# Design review: a nanobody against a death-on-curing family toxin

The starting design was a 113-residue nanobody, modelled with all three CDRs against a type II toxin-antitoxin system death-on-curing family toxin from Roseobacteraceae.

Target (possibly one domain of the protein): MPYSLPEDFTEVYFLGEEDVVSIHDNFALKTGGRPGMLKKDDLLSAIGRPEQAALYDENADLILIAAYYWHGISTSHGFVDGNKRTGLLAGIVFLGLNDVGFNMPENEPGEMVNGWMERGEFTLERLDAYLREHCFVMDQEQA

Starting binder: QVQLQESGGGLVQPGGSLRLSCAASGTDSVPLLMGWYRQAPGKERELVASILISGTAKYAESVEGRFTISRDNVKNTLYLQMNSLKPEDTAMYYCRDFPFHSWGQGTQVTVSS

This is the structural model for those sequences.
Amino acid sequence: MPYSLPEDFTEVYFLGEEDVVSIHDNFALKTGGRPGMLKKDDLLSAIGRPEQAALYDENADLILIAAYYWHGISTSHGFVDGNKRTGLLAGIVFLGLNDVGFNMPENEPGEMVNGWMERGEFTLERLDAYLREHCFVMDQEQA
Amino acid sequence: QVQLQESGGGLVQPGGSLRLSCAASGTDSVPLLMGWYRQAPGKERELVASILISGTAKYAESVEGRFTISRDNVKNTLYLQMNSLKPEDTAMYYCRDFPFHSWGQGTQVTVSS
């Protein structure tokens, strides 16, 4: 199982508030949007859920945890703008910290995400499936 | 595309120190996650340390306490301070920019008496 969690979770690197804020401030607003935080407590709750999932969700692996970051941050309204992009990037960065690579499409999935939200399909299951389609184990060489 | 150039390798005695640098160019964006990997002859490439744009760092157990990763986001440069070097640290050291999977050319570190 290439994405399995270790039995002792001390080997998993989780993101904190400063990590997510840095992703937001340096990347999520590149296409425009207002800076700043709106609902800090909601953001902190969203950042905490992936670690809780690792402890209590029997189906959790590294991909599902990344989906928790993506979903939770995207729906948290923690930032004034850029919540969806920050969520995606947080998931991808979490994966990279834990030696899972992600093949970034030339076009980010922004329209796809908007479509999912309009149809009520922005779910952990959908995000998990998307990430699994694009991920690979990083100890494989890529040229 | 991002281009990565490592420097700072060399020959050093056990117990010595080296500081590796990796300059990133060819992009307007500051990399989200950067890391140092190493590969010794006959072995697979392994993670040495990685660092987020925030400064949060992760270390392989074999180097923890001896190596320090850092980054300068203004210069787009990644560093690895290596102290208390051992013969087992001998390897080609590579810089990496995630998620784009760019690798540098590598810089050789040799620890030998």

Numbering is sequential along each chain and follows no antibody scheme. In CDR1, L32 and L33 lay against the target's helical L89, V93, G96 and L97. CDR2 spanned target E18 to N26 and reached Y13, L97 and D99, while CDR3 covered target I92, G101, F102, F136 and M138. All structures and effects of swaps described here were inferred from computational predictions, and none was measured.

## 1. S29->T, I53->Y, R96->G

With S29->T, I53->Y and R96->G, the binder was predicted to roughly match the starting design, which remained the current lead. In CDR1, T29 leaned more firmly on target K30. In CDR2, Y53 traded target S22 for F27 while keeping N26, and in CDR3, G96 gave up target M138. Gains and losses may have cancelled.

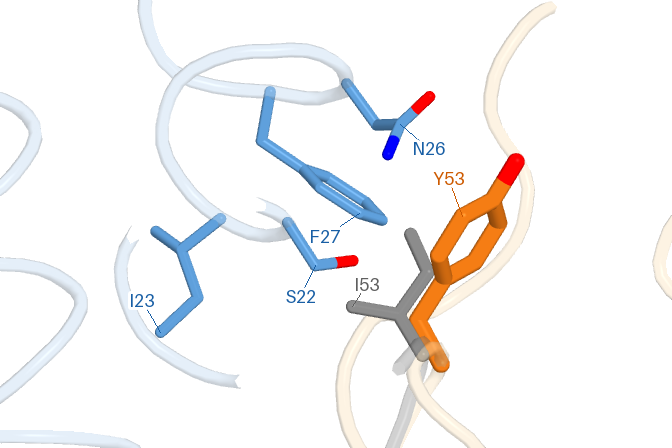
I53->Y beside target S22, I23, N26 and F27, with the old side chain gray, the new one orange and target residues blue. In every panel, a dashed line is a polar contact in that particular model; the text follows the consensus of the predictions, so the two can differ.

## 2. P99->L

P99->L in CDR3 strengthened predicted binding and became the current lead. Proline had rested against target I92, whereas leucine only grazed I92 and F102, and binder F98 lost I92. These contacts did not explain the gain, though removing proline's backbone constraint may have helped the loop.

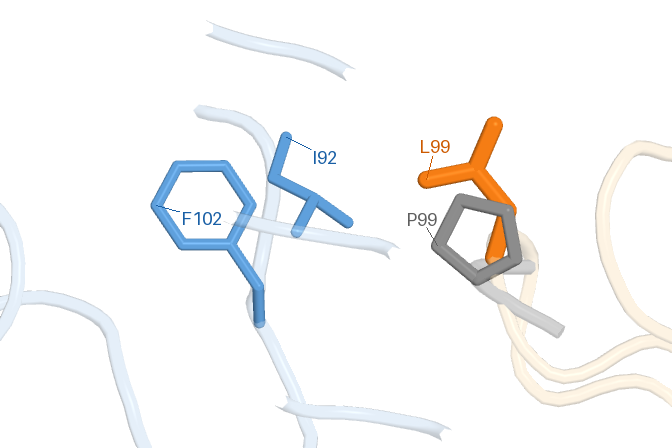
P99->L with target I92 and F102.

## 3. D28->Q, L99->W

Checked computationally, D28->Q with L99->W looked like a downgrade and was dropped. In CDR1, Q28 lost the backbone hydrogen bond that D28 had made to target K30. W99 reached target L89, I92 and M104, more than leucine had touched, so either the extra bulk was unhelpful or the CDR1 loss outweighed it.

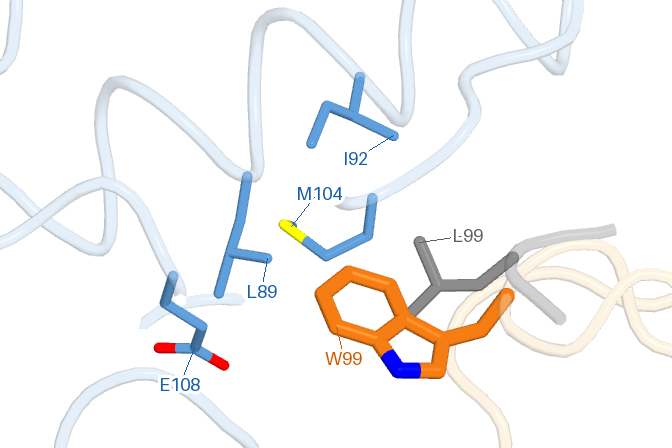
L99->W with target L89, I92, M104 and E108.

## 4. L52->S

For L52->S, predicted affinity was far lower than for the current lead. This CDR2 leucine had lain against target D19, V93 and L97, and serine kept only L97. A small polar side chain probably left the hydrophobic patch poorly covered, and the swap was discarded.

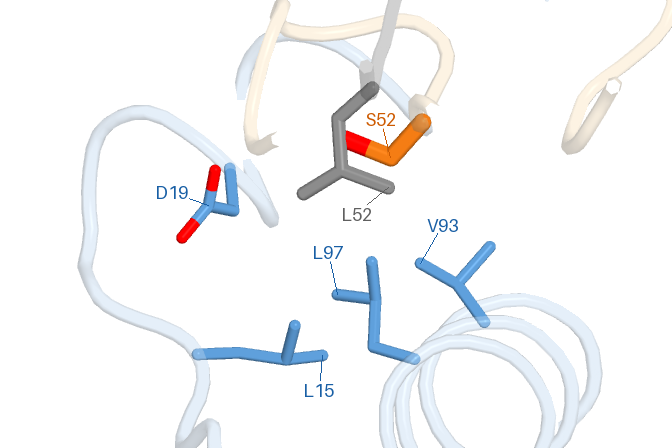
L52->S with target L15, D19, V93 and L97.

## 5. S29->A, F98->Y

Next came S29->A with F98->Y, which enhanced modelled binding and became the current lead. A29 gave up serine's faint contact with target K30. In CDR3, Y98 kept phenylalanine's contact with target M138 and added G96. That made tyrosine the likelier contributor, although neither swap was tested alone.

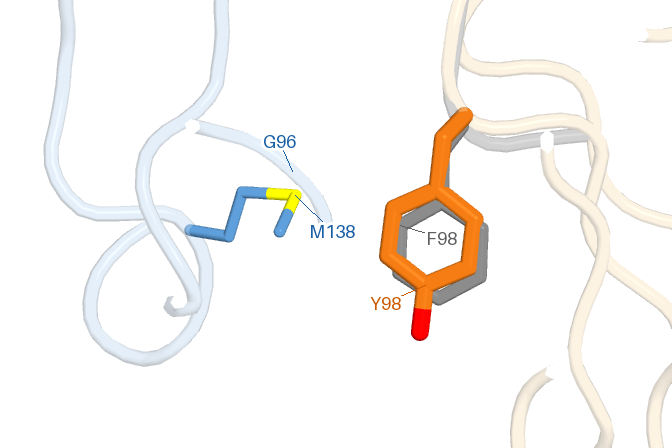
F98->Y with target G96 and M138.

## 6. V30->L, P31->F, L52->V

With V30->L, P31->F and L52->V in place, the binder outperformed the current lead in prediction and replaced it. In CDR1, L30 settled against target F27, where valine had only brushed N26; neither residue at 31 made lasting contact. V52 lay on target V93 and L97 in place of D19 and V93, a fitting setting for a hydrophobic side chain.

Elsewhere, binder A29 gained a backbone hydrogen bond to target K30, and binder Y98 hydrogen-bonded to the backbone of target V100. No single swap could be credited.

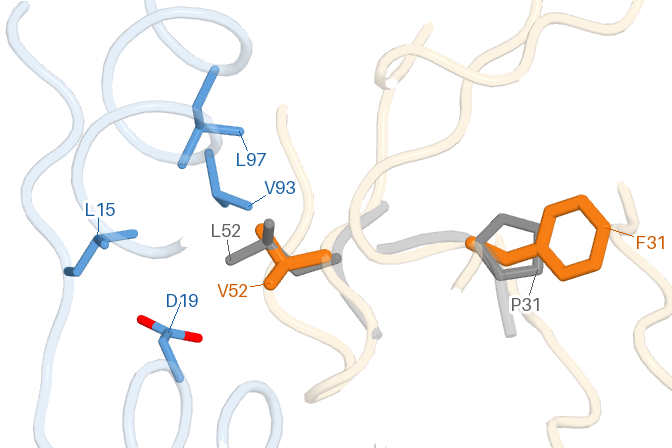
L52->V and P31->F, with target L15, D19, V93 and L97.

## 7. F100->Y

If F100->Y was made, the binder was expected to roughly equal the current lead, so it was not kept. Neither ring at this CDR3 position held a contact with the target. Binder R96 lost its salt bridge to target E141 and binder Y98 lost target V100, at little apparent cost.

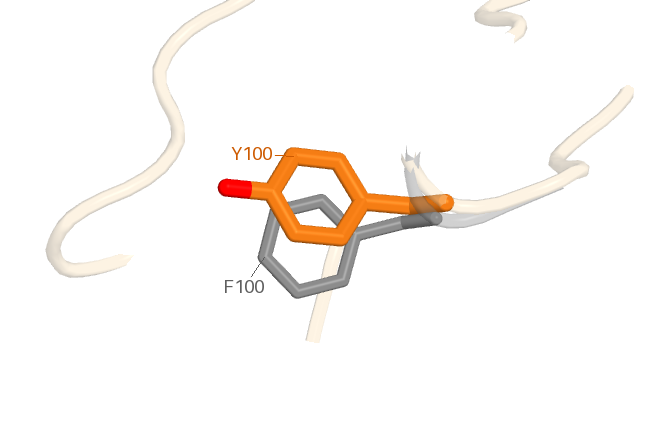
F100->Y, with no target residue near enough to draw.

## 8. D28->G

D28->G left predicted binding essentially as it was, and the current lead stood. By now D28 had no persistent target contact, and glycine made none either. This CDR1 side chain appeared dispensable.

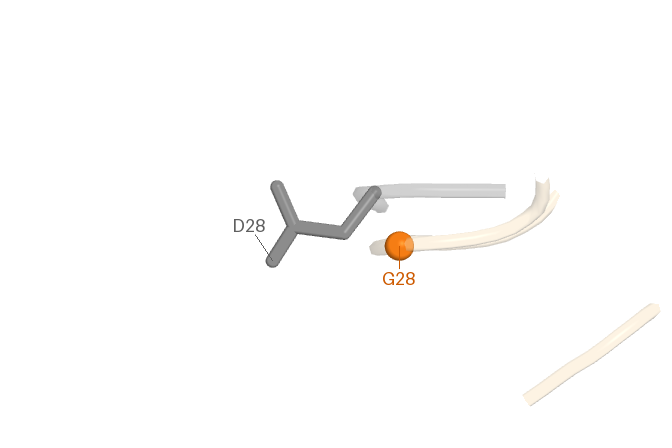
D28->G, with no target residue within drawing range.

## 9. I53->W, K58->E, Y59->M

Modelled together in CDR2, I53->W, K58->E and Y59->M looked like a severe downgrade and were dropped. The mutant could not be placed reliably. I53 had fitted against target S22, I23 and N26, and Y59 had skimmed target Y13. K58 had touched target Y13, hydrogen-bonded to the L97 backbone and formed a salt bridge with D99. Glutamate could repel that aspartate, and tryptophan might crowd the helix, but the causes were not separable.

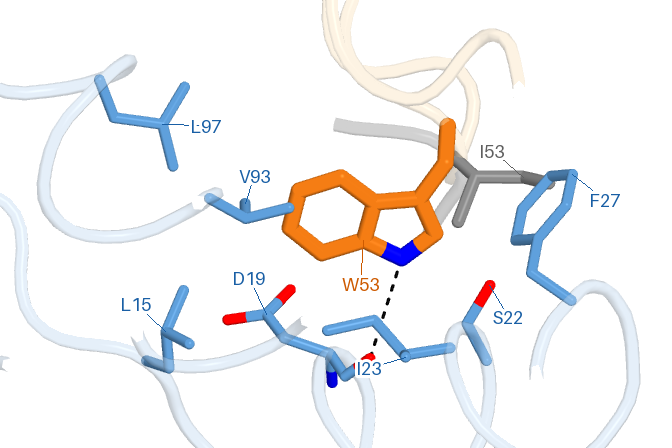
I53->W with target L15, D19, S22, I23, F27, V93 and L97.

## 10. T56->R, K58->F, R96->N

For T56->R, K58->F and R96->N, computed affinity was much lower, and the current lead stayed. R56 replaced threonine's hydrogen bond to target D19 with salt bridges to E18 and D19. F58 still touched target Y13 and L97 but lost lysine's polar bonds, while N96 lost target E141. The new charge pairs apparently could not compensate.

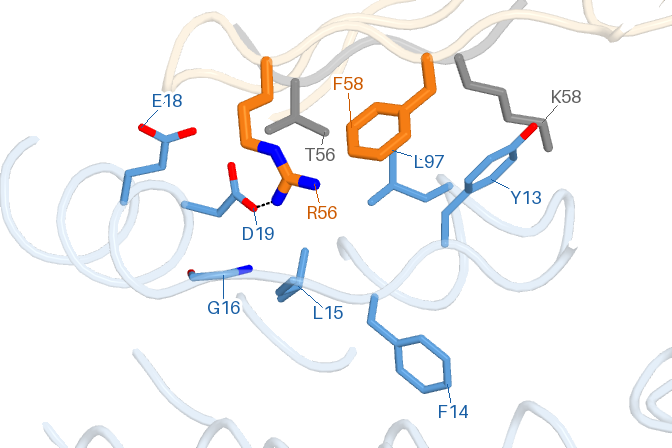
K58->F and T56->R with target Y13, F14, L15, G16, E18, D19 and L97.

## 11. V52->R, I53->Y

The pairing of V52->R and I53->Y sharply diminished predicted binding, gave no dependable placement and was discarded. Valine had covered target V93 and L97, and isoleucine target S22, I23 and N26. Since Y53 had been tolerated in mutant 1, the likelier problem was a long, charged arginine on a hydrophobic patch.

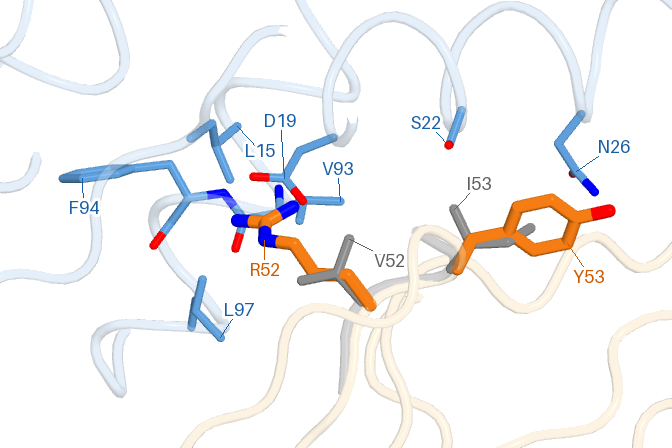
V52->R and I53->Y laid onto the earlier design's pose, with target L15, D19, S22, N26, V93, F94 and L97.

## 12. L33->F

With L33->F in CDR1, the binder was predicted to underperform the current lead, which was retained. Both side chains touched target G96 and L97. However, binder K58 lost its side-on contact with target L97, and binder Y98 lost its hydrogen bond to the target G101 backbone. The larger ring may have displaced them.

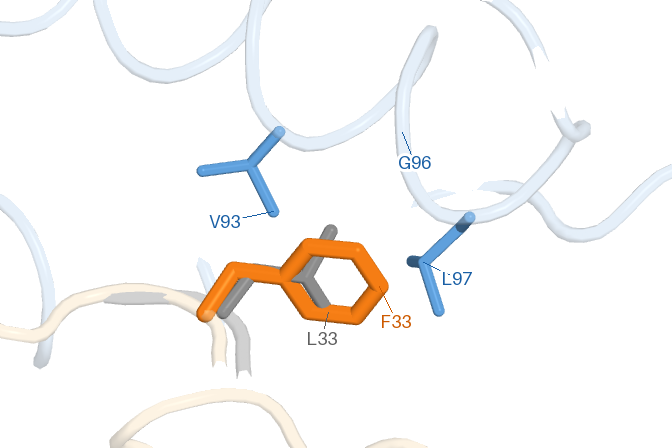
L33->F with target V93, G96 and L97.

## 13. K58->W, H101->L

If K58->W and H101->L were made, the current lead was expected to be the better binder by far, so neither was kept. The pose shifted, and W58 retained none of lysine's contacts. In CDR3, L101 still touched target F136 but lost histidine's hydrogen bonds to target E141 and the F102 backbone. Removing polar anchors from both loops probably loosened the fit.

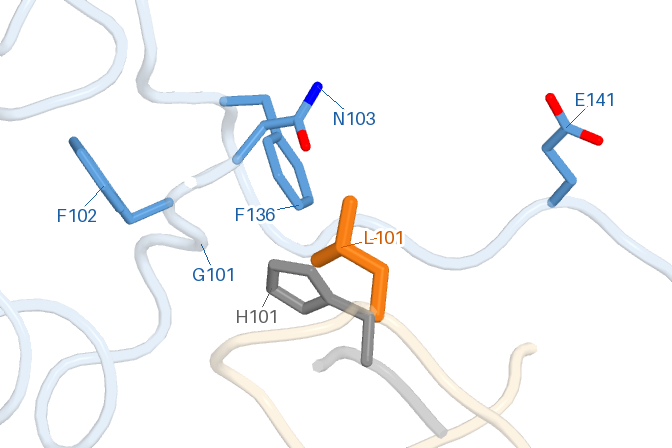
H101->L with target G101, F102, N103, F136 and E141.

## 14. I53->G

I53->G greatly weakened predicted binding and was dropped. Isoleucine had sat against target S22, I23 and N26, whereas glycine scarcely reached S22 and F27. The pose moved, with binder L32 losing target I23 and N26 and binder L33 losing target L97. This side chain seemed to help seat CDR1 too.

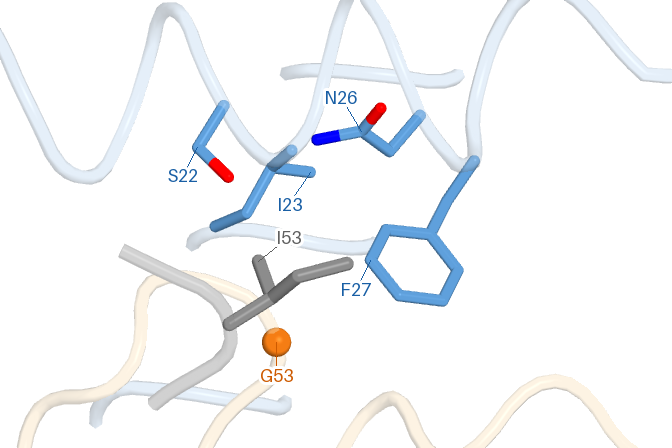
I53->G with target S22, I23, N26 and F27.

## 15. S50->I, S54->A, R96->Y

In the model, S50->I, S54->A and R96->Y looked like a downgrade, and the current lead stayed. In CDR2, I50 made fuller contact with target L97 than serine had, while A54 touched target E18 and D19 but lost the hydrogen bond to D19. Y96 exchanged the target E141 salt bridge for contact with M138. Leaving D19 short of a partner was one plausible cost.

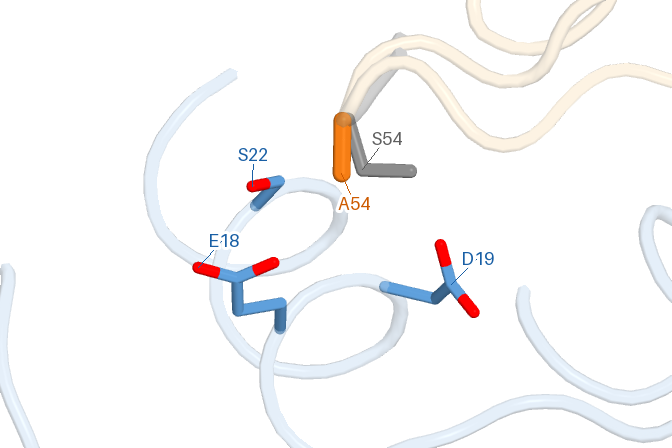
S54->A with target E18, D19 and S22.

## 16. L32->R, S54->T, T56->V

For L32->R, S54->T and T56->V, predicted affinity was far lower, no trustworthy pose emerged, and the mutant was set aside. L32 had nestled among target I23, N26, L89 and V93, a mostly hydrophobic site ill-suited to arginine. S54 and T56 had both hydrogen-bonded to target D19, which valine's side chain cannot do. Either problem could have contributed.

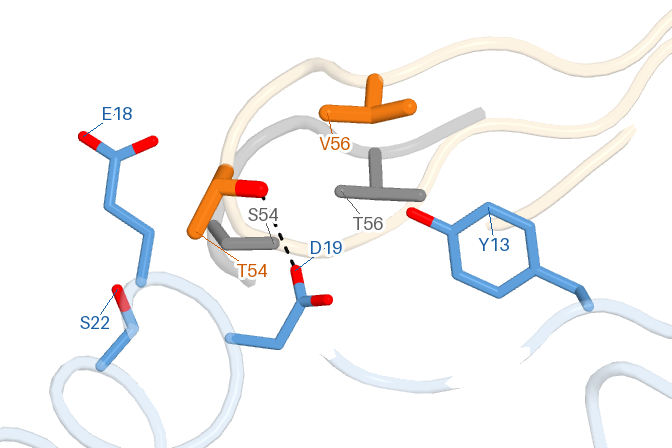
S54->T and T56->V with target Y13, E18, D19 and S22.

## 17. R96->G

Examined alone, R96->G left modelled binding largely unaffected and was not adopted. The salt bridge to target E141 disappeared, while binder H101 gained a hydrogen bond to target N103. The bridge appeared dispensable, suggesting that its loss did not explain mutants 10 and 15.

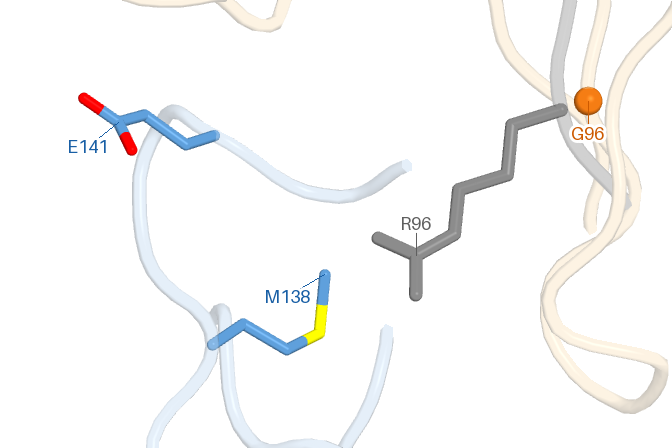
R96->G with target M138 and E141.

## The best design and what the target wants

Mutant 6 was the best overall, carrying S29->A, V30->L, P31->F, L52->V, F98->Y and P99->L. It had a confidently modelled interface and was predicted to bind far better than the starting design.

Final binder: QVQLQESGGGLVQPGGSLRLSCAASGTDALFLLMGWYRQAPGKERELVASIVISGTAKYAESVEGRFTISRDNVKNTLYLQMNSLKPEDTAMYYCRDYLFHSWGQGTQVTVSS

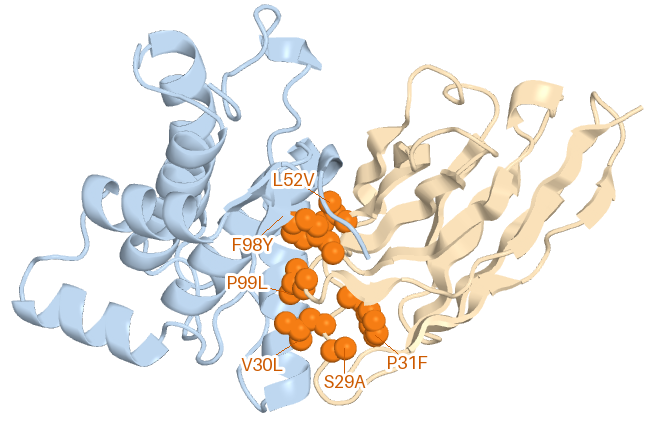
The whole final complex, with the target pale blue, the binder pale orange and side chains that differ from the start as orange spheres.

The predictions favored aliphatic side chains at binder positions 32, 33, 52 and 53, covering target I23, L89, V93 and L97. Single swaps gave the clearest warnings, against serine at 52, glycine at 53 and phenylalanine at 33. Arginine at 32 or 52 also looked risky.

Around that core, they favored hydrogen-bond donors at binder 54 and 56 for target D19, and lysine at binder 58 for target D99 and the L97 backbone. Every mutant that replaced this lysine fared far worse, though always alongside other swaps.

In CDR3, they favored leucine over proline at 99. The best design also used binder Y98 and H101 to hydrogen-bond to the target strand from V100 to F102, although neither was tested alone. Binder positions 28, 96 and 100 tolerated the single swaps tried, while added bulk or salt bridges were no guarantee of better predicted binding.